Biochemist: The target is an anti-sigma factor antagonist, with this sequence: MTRRSPPIQPDRGPGAFTARPRPWARGTVLTLSGELDFDAAGGLRAAVDAALTGPGVVVVLDCAGLEFCDSSGLNAILRAQARAAADGSRIELARPRPLVLRMLELTGATDAFPIREAVPG

The starting nanobody, numbered sequentially along its chain, is: QWQLVESGGGLVQAGGSLRLSCTASGFTLSKFMTGWYRQTAGNEREWVAFIINDRLSIYADSVEGRFTISRDNAKNTVYLQMNSLKPEDTAVYYCAALKYSHRTRRLLVYWGQGTPVTVSS

Structure prediction before any mutation:
């Protein structure tokens, strides 16, 4: 038995938003967790800005732990993509959960950036 | 009680213009991401344009530069100005409004009834 899920978050509140970086061959994977709303938008911006280290990088937002994303969250992602494109870089999304994917599809945002089935290496 | 009602569709020659309107009743449209979809016979609905917030709108590649989405909050109405119309723009156009509800953790989605647009060559 080698698989173990982390325990449910403490009962004191909803999942706080986090964006944890790790390197990969073409840039950074940001592992997202929790809820991407108005209060979380600054954290996402800071994490993306830190990951945009020069032209040609690919920042992958791993959304497997992202429980929801409202209009403020979508705005933050779209603005991050615009900043990446201005630097000659790009944002990709990986593994959005069904609720988040549905919102992205309904707004047409899936046309704005690549959606990956798997997180790079 | 909650409704979206589209108007302004009709028959127009290629190269012409139409302005679609969508008025919400029973809810405040500016609290939602709002936009337009269209559907041609035998195909799925495709997104056209969305207002993510007051400073960010996104467009499908096929209409960018020709269509403009806007919102009048005092009239609770979203508009789609369609210029340089092509026969390929022939479709039923649907207004949509969507918002993530924090309390219920559901994506609220309201659709209009559709307004047909025919562009003759």
């Amino acid at each position: 038995m080698t698989r173990r899920s982390p325990p449910i978050q403490p009962d004191r509140g909803p999942g706080a938003f986090t964006a944890r970086p790790r390197p990969w061959a073409r840039g950074t994977v940001l592992t997202l967790s929790g809820e991407l709303d108005f209060d979380a938008a600054g954290g996402l911006r800071a994490a993306v800005d830190a990951a945009l280290t020069g032209p040609g990088v690919v920042v992958v937002l791993d959304c497997a732990g992202l429980e929801f994303c409202d209009s403020s969250g979508l705005n933050a992602i779209l603005r991050a993509q615009a900043r990446a494109a201005a630097d000659g870089s790009r944002i990709e999304l990986a593994r959005p959960r069904p609720l988040v994917l549905r919102m992205l599809e309904l707004t047409g945002a899936t046309d704005a950036f690549p959606i990956r089935e798997a997180v790079p290496g | 009680q909650w409704q979206l009602v589209e108007s302004g569709g009709g028959l127009v020659q290629a190269g012409g213009s139409l302005r679609l309107s969508c008025t919400a009743s029973g809810f405040t449209l500016s609290k939602f991401m709002t936009g337009w979809y269209r559907q041609t016979a035998g195909n799925e609905r495709e997104w056209v344009a969305f207002i993510i917030n007051d400073r960010l709108s996104i467009y499908a590649d096929s209409v960018e530069g020709r269509f403009t989405i806007s919102r009048d909050n005092a009239k609770n109405t979203v508009y789609l100005q369609m210029n340089s119309l092509k026969p390929e723009d022939t479709a039923v156009y649907y207004c949509a409004a969507l918002k993530y509800s924090h309390r219920t953790r559901r994506l609220l989605v309201y659709w209009g009834q559709g307004t047909p647009v025919t562009v003759s060559s």

Structural biologist: All structures and binding effects here are computed, and none is measured.

Biochemist: What does Y100N do in the first trial?

Structural biologist: It is predicted to improve binding greatly. In the binder's CDR3, tyrosine lies against target F68, D70 and L99. Asparagine keeps F68 and L99, reaches M103 and hydrogen-bonds to the backbone of C69, so it may fit more comfortably than the bulky ring. This variant becomes the reference.

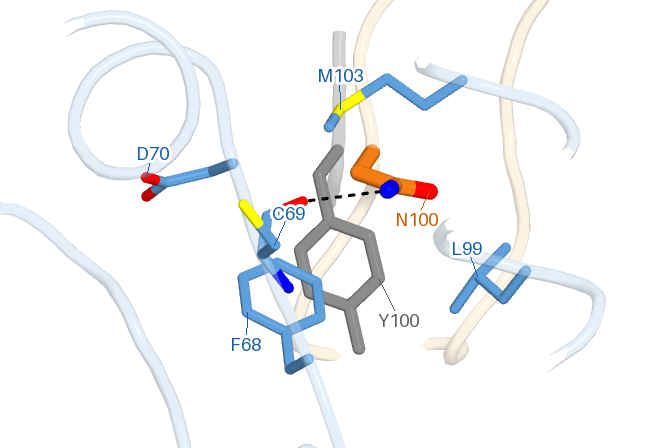
Y100N beside target F68, C69, D70, L99 and M103, with the old side chain gray, the new one orange and target residues blue. In every panel, a dashed line is a polar contact in that particular model; only those that persist from model to model count as bonds in the text.

Biochemist: What about L98Y with R105Y, both in CDR3?

Structural biologist: That variant is expected to be a weaker binder than the reference. Leucine sits on target L106 and T107, and arginine forms a salt bridge with E35. With the tyrosines, the nanobody docks differently: Y98 meets target Q81 and A85, and Y105 meets R90 and P114. Neither swap can be singled out.

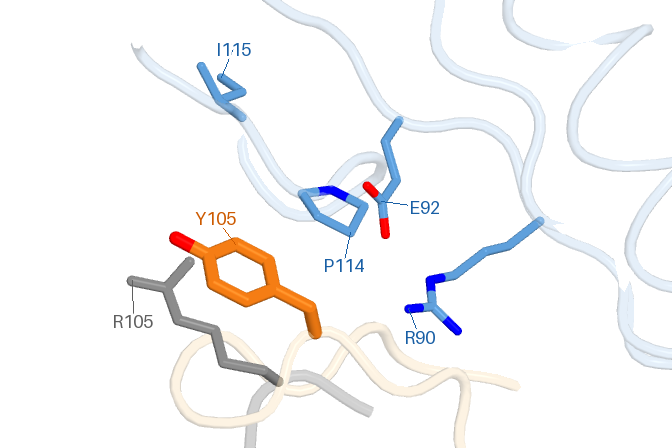
R105Y near target R90 and P114, with the old binder laid onto the new pose.

Biochemist: And I52L with L56M in CDR2?

Structural biologist: Together they are predicted to impair binding severely. Binder position 52 keeps target L74 and T107 but loses N75, while 56 still touches N75 and L78. Contacts elsewhere also go, including binder R55's backbone hydrogen bond to target R79. Both swaps preserve hydrophobicity, which suggests that shape matters against this helix.

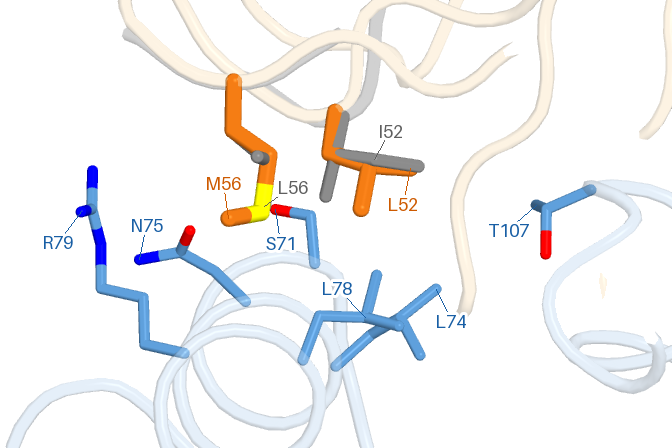
I52L and L56M with target L74, N75, L78 and T107.

Biochemist: How does I52N fare with S101R?

Structural biologist: The result is expected to be a much weaker binder. Isoleucine rests on target L74, N75 and T107, whereas asparagine only grazes S71 and N75. Binder position 101 hardly reaches target F68 with either side chain. Lost nonpolar packing at 52 is the likelier cause, though the pairing leaves that open.

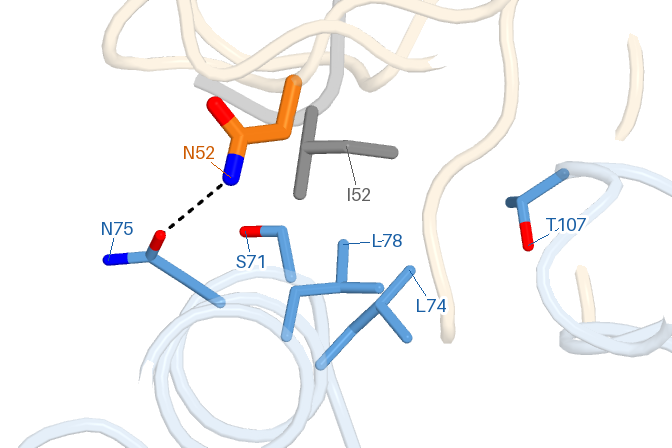
I52N among target S71, L74, N75 and T107.

Biochemist: What happens with M33F and H102R?

Structural biologist: They are predicted to impair binding sharply. In CDR1, phenylalanine keeps methionine's contacts with target S71, M103 and T107 and adds L74. In CDR3, arginine replaces histidine's hydrogen bond to target E35 with salt bridges to E35 and D37. Despite those gains, binder I52 and L98 both lose target T107, perhaps because the rigid ring crowds them.

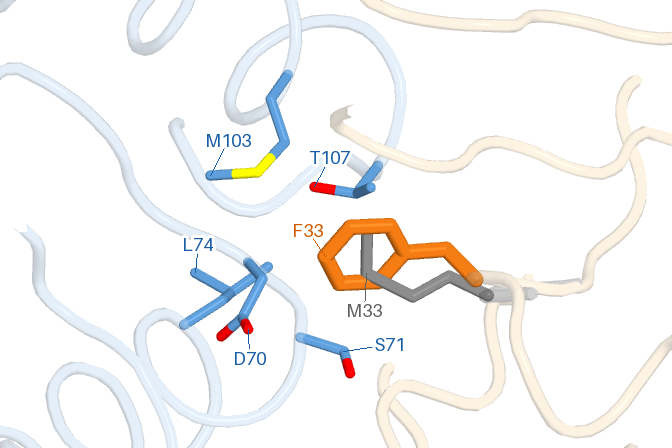
M33F with target S71, L74, M103 and T107.

Biochemist: Suppose N100D is combined with S101R?

Structural biologist: A far weaker binder is expected. No reliable docking arrangement emerges, so I cannot say what replaces asparagine's contacts. Aspartate would bring a negative charge near target F68, L99 and the acidic D70, which could be costly, but the arginine may contribute too.

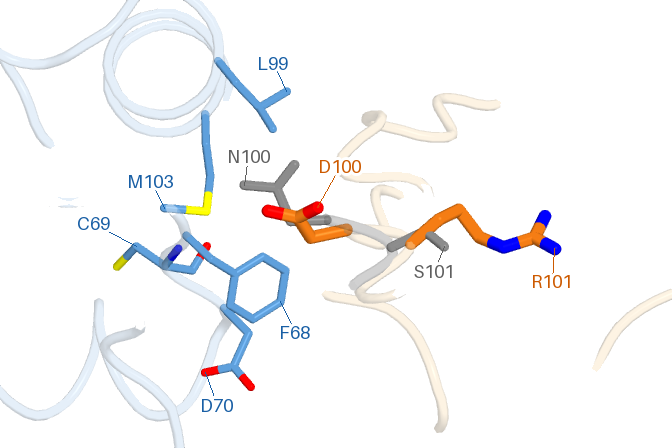
N100D and S101R with target F68, C69, D70, L99 and M103.

Biochemist: What comes of F50I with R105K?

Structural biologist: Predicted binding is essentially unchanged, and the reference stays. Either side chain at binder position 50, in CDR2, touches target T107. Lysine preserves the salt bridge to target E35 and adds contact with F68, while binder I52 and L98 lose some packing. As a pair, these conservative swaps seem tolerated.

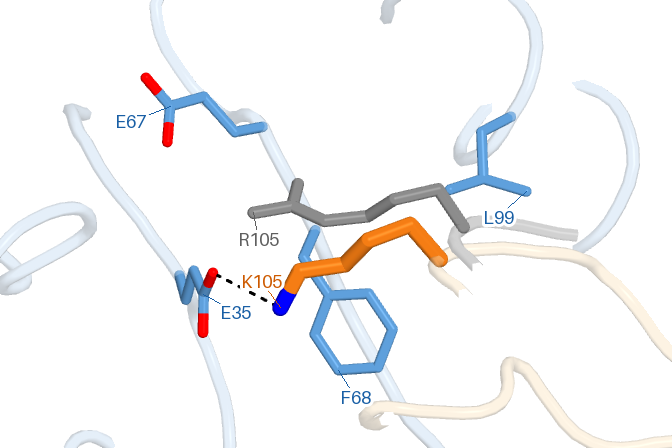
R105K near target E35, E67, F68 and L99.

Biochemist: And N100L with L107V?

Structural biologist: This trial is predicted to impair binding heavily. Leucine at 100 touches target F68, D70 and M103, giving up L99 and the hydrogen bond to C69. At binder 107, also in CDR3, the shorter valine keeps target R102 but trades M103 for L106. Either change could be responsible.

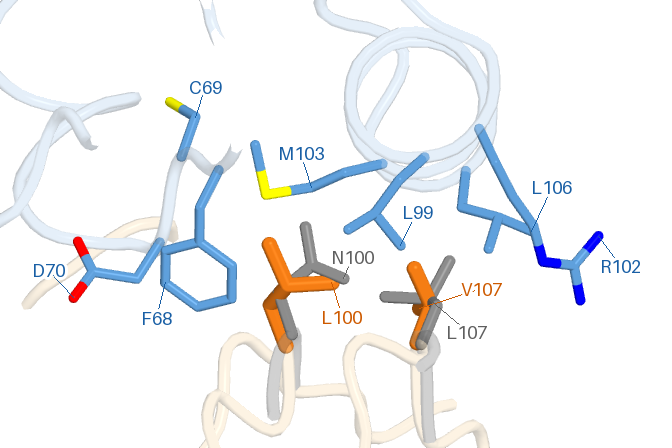
N100L and L107V with target F68, C69, L99, R102, M103 and L106.

Biochemist: How about M33D with I52N?

Structural biologist: That design is expected to be a much weaker binder. Aspartate hydrogen-bonds to target S71 but lacks methionine's reach to M103 and T107, and asparagine again merely brushes S71 and N75. Short polar side chains probably leave this largely nonpolar patch poorly covered.

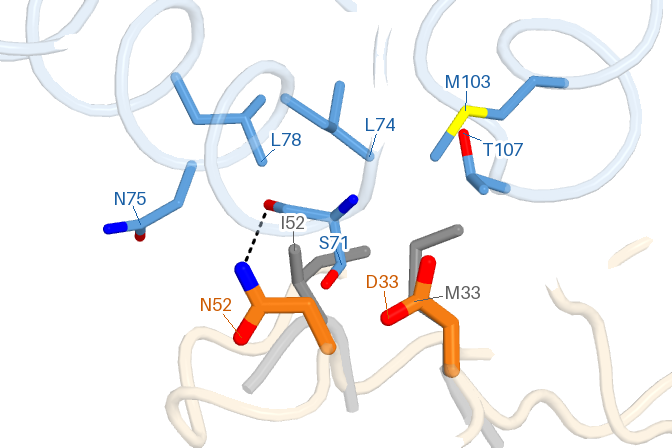
M33D and I52N with target S71, L74, N75, M103 and T107.

Biochemist: What do N100F and R105K do together?

Structural biologist: They are predicted to impair binding greatly. Lysine retains the salt bridge to target E35. Phenylalanine touches target F68, C69, D70, L99 and M103 but cannot make asparagine's hydrogen bond. Since R105K is tolerated alongside F50I, and tyrosine also does poorly at 100, I suspect the aromatic ring.

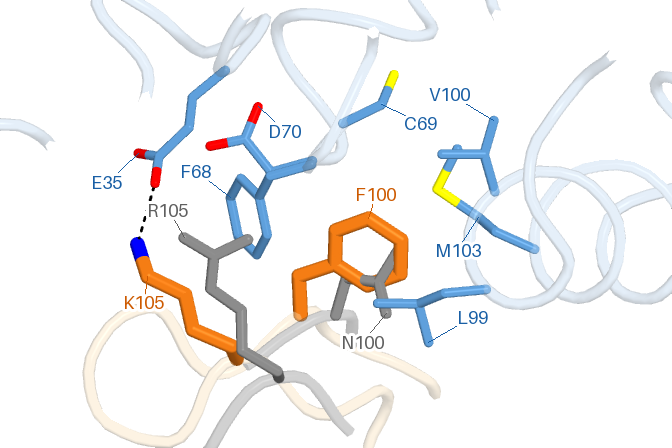
N100F and R105K with target E35, F68, C69, L99 and M103.

Biochemist: What about N53T with H102R?

Structural biologist: This pair is predicted to improve binding. In CDR2, threonine leans on target N75, where asparagine makes a hydrogen bond. Binder R102 keeps histidine's contact with target F68 and forms salt bridges with E35 and D37. Matching that acidic loop plausibly helps, though neither swap is isolated, and it points to M33F as the liability in the earlier pairing. Both swaps join N100 in the reference.

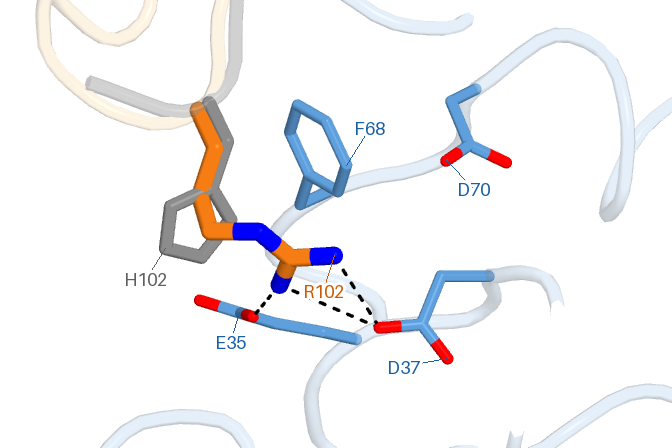
H102R beside target E35, D37 and F68.

Biochemist: And R55D with N100M?

Structural biologist: The variant is expected to be a stronger binder, and it becomes the reference. In CDR2, aspartate keeps the backbone hydrogen bond to target R79, adding a salt bridge to it and a hydrogen bond to N75. Methionine loses the bond to target C69 but adds D70 and M103 to its contacts with F68 and L99. Its flexible, unbranched chain may fit where rings and leucine struggle, or the charge reversal at 55 may carry the gain.

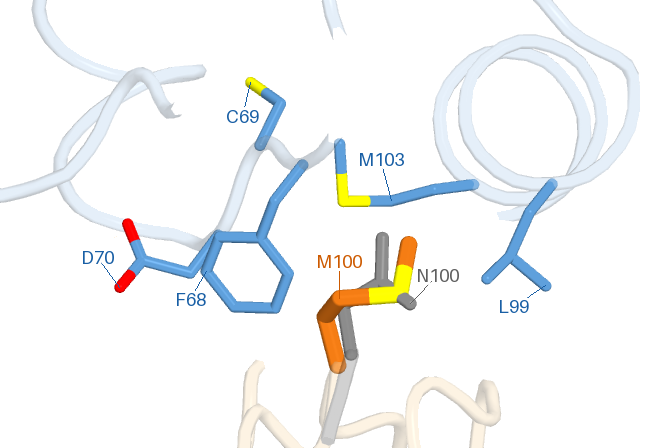
N100M among target F68, C69, D70, L99 and M103.

Biochemist: Where do I52R and R105N lead?

Structural biologist: They are predicted to impair binding severely. In this reference, binder I52 covers target L74, L78 and T107. Arginine leaves them to hydrogen-bond with N75, putting its positive charge close to target R79. Meanwhile, asparagine at binder 105 forfeits the salt bridge to target E35. Both packing and charge pairing appear to suffer.

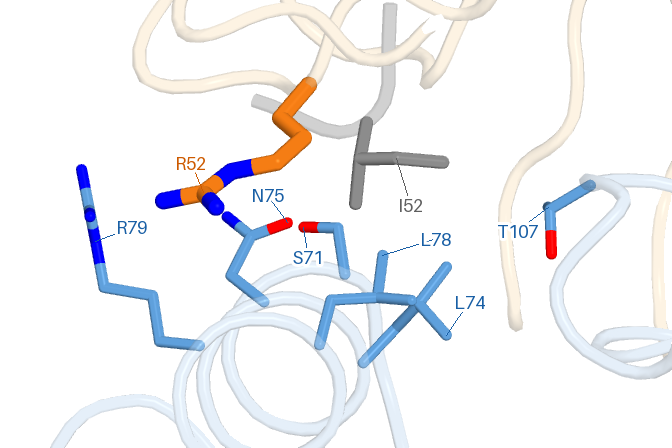
I52R with target L74, N75, L78, R79 and T107.

Biochemist: What does M33Y do alone?

Structural biologist: It is expected to give a far weaker binder. Tyrosine keeps methionine's partners, adds target L74 and hydrogen-bonds to the backbone of D70 and S71. However, binder I58, M100 and V109 lose target L78, D70 and L106, respectively. As with phenylalanine, the ring may gain local contacts at the expense of the wider fit.

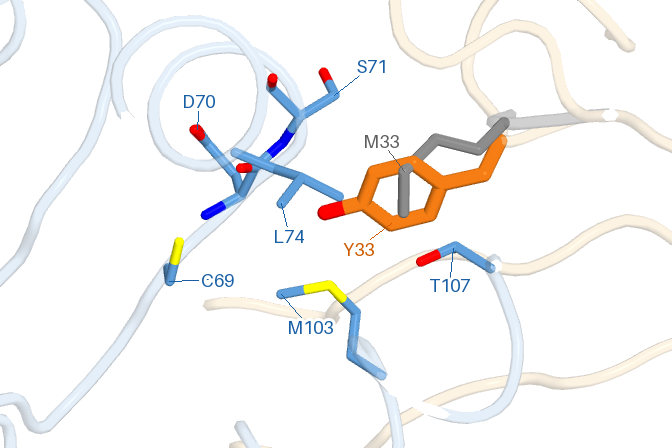
M33Y with target D70, S71, L74, M103 and T107.

Biochemist: And T53L with D55Q?

Structural biologist: Those swaps are predicted to impair binding. Leucine still touches target S71 and N75 but lacks the hydrogen bond that threonine makes to N75 in this reference. Glutamine keeps only the backbone bond to target R79, losing the salt bridge and the bond to N75. Those missing polar interactions probably explain the decline.

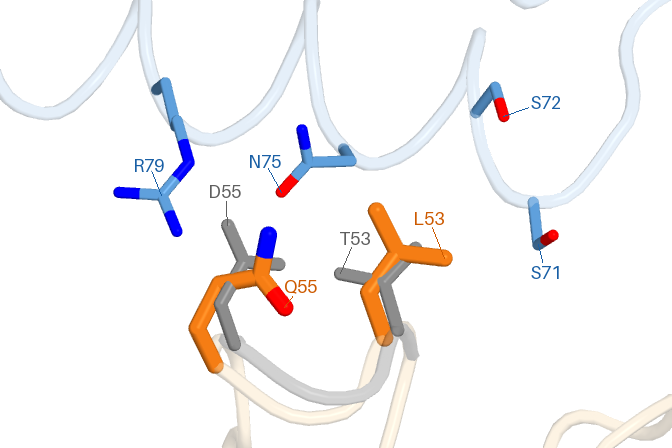
T53L and D55Q with target S71, N75 and R79.

Biochemist: Which design ranks highest overall?

Structural biologist: The reference carrying N53T, R55D, Y100M and H102R is expected to be a much stronger binder than the start, and its interface is modelled with confidence. Its sequence is: QWQLVESGGGLVQAGGSLRLSCTASGFTLSKFMTGWYRQTAGNEREWVAFIITDDLSIYADSVEGRFTISRDNAKNTVYLQMNSLKPEDTAVYYCAALKMSRRTRRLLVYWGQGTPVTVSS

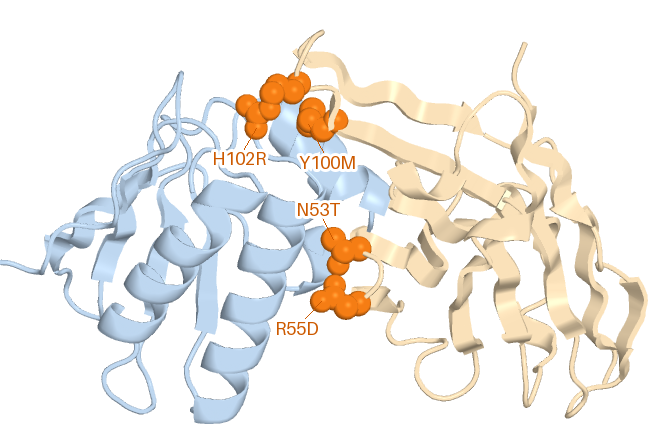
The whole final complex, with the target pale blue, the binder pale orange and side chains that differ from the start as orange spheres.

Biochemist: So what does this target want from a binder?

Structural biologist: The predictions favor a closely fitted nonpolar center, with binder M33 and I52 covering target L74, L78, M103 and T107. Binder position 100 suits asparagine or, at least alongside D55, methionine. The binder's framework Y37 and W47 hydrogen-bond to target L106 and D111, though no trial varies them.

Around that center, they favor complementary polar groups: positive side chains at binder 102 and 105 facing the loop that carries target E35 and D37, aspartate at binder 55 facing target R79, and a small hydrogen-bonding residue at binder 53 beside target N75. These preferences come from paired swaps, so individual credit is uncertain.

They argue against aromatic rings at binder 33 or 100, and against polar or charged replacements for I52. Extra contacts at one position are not enough to raise predicted binding, so check what a swap costs across the rest of the interface.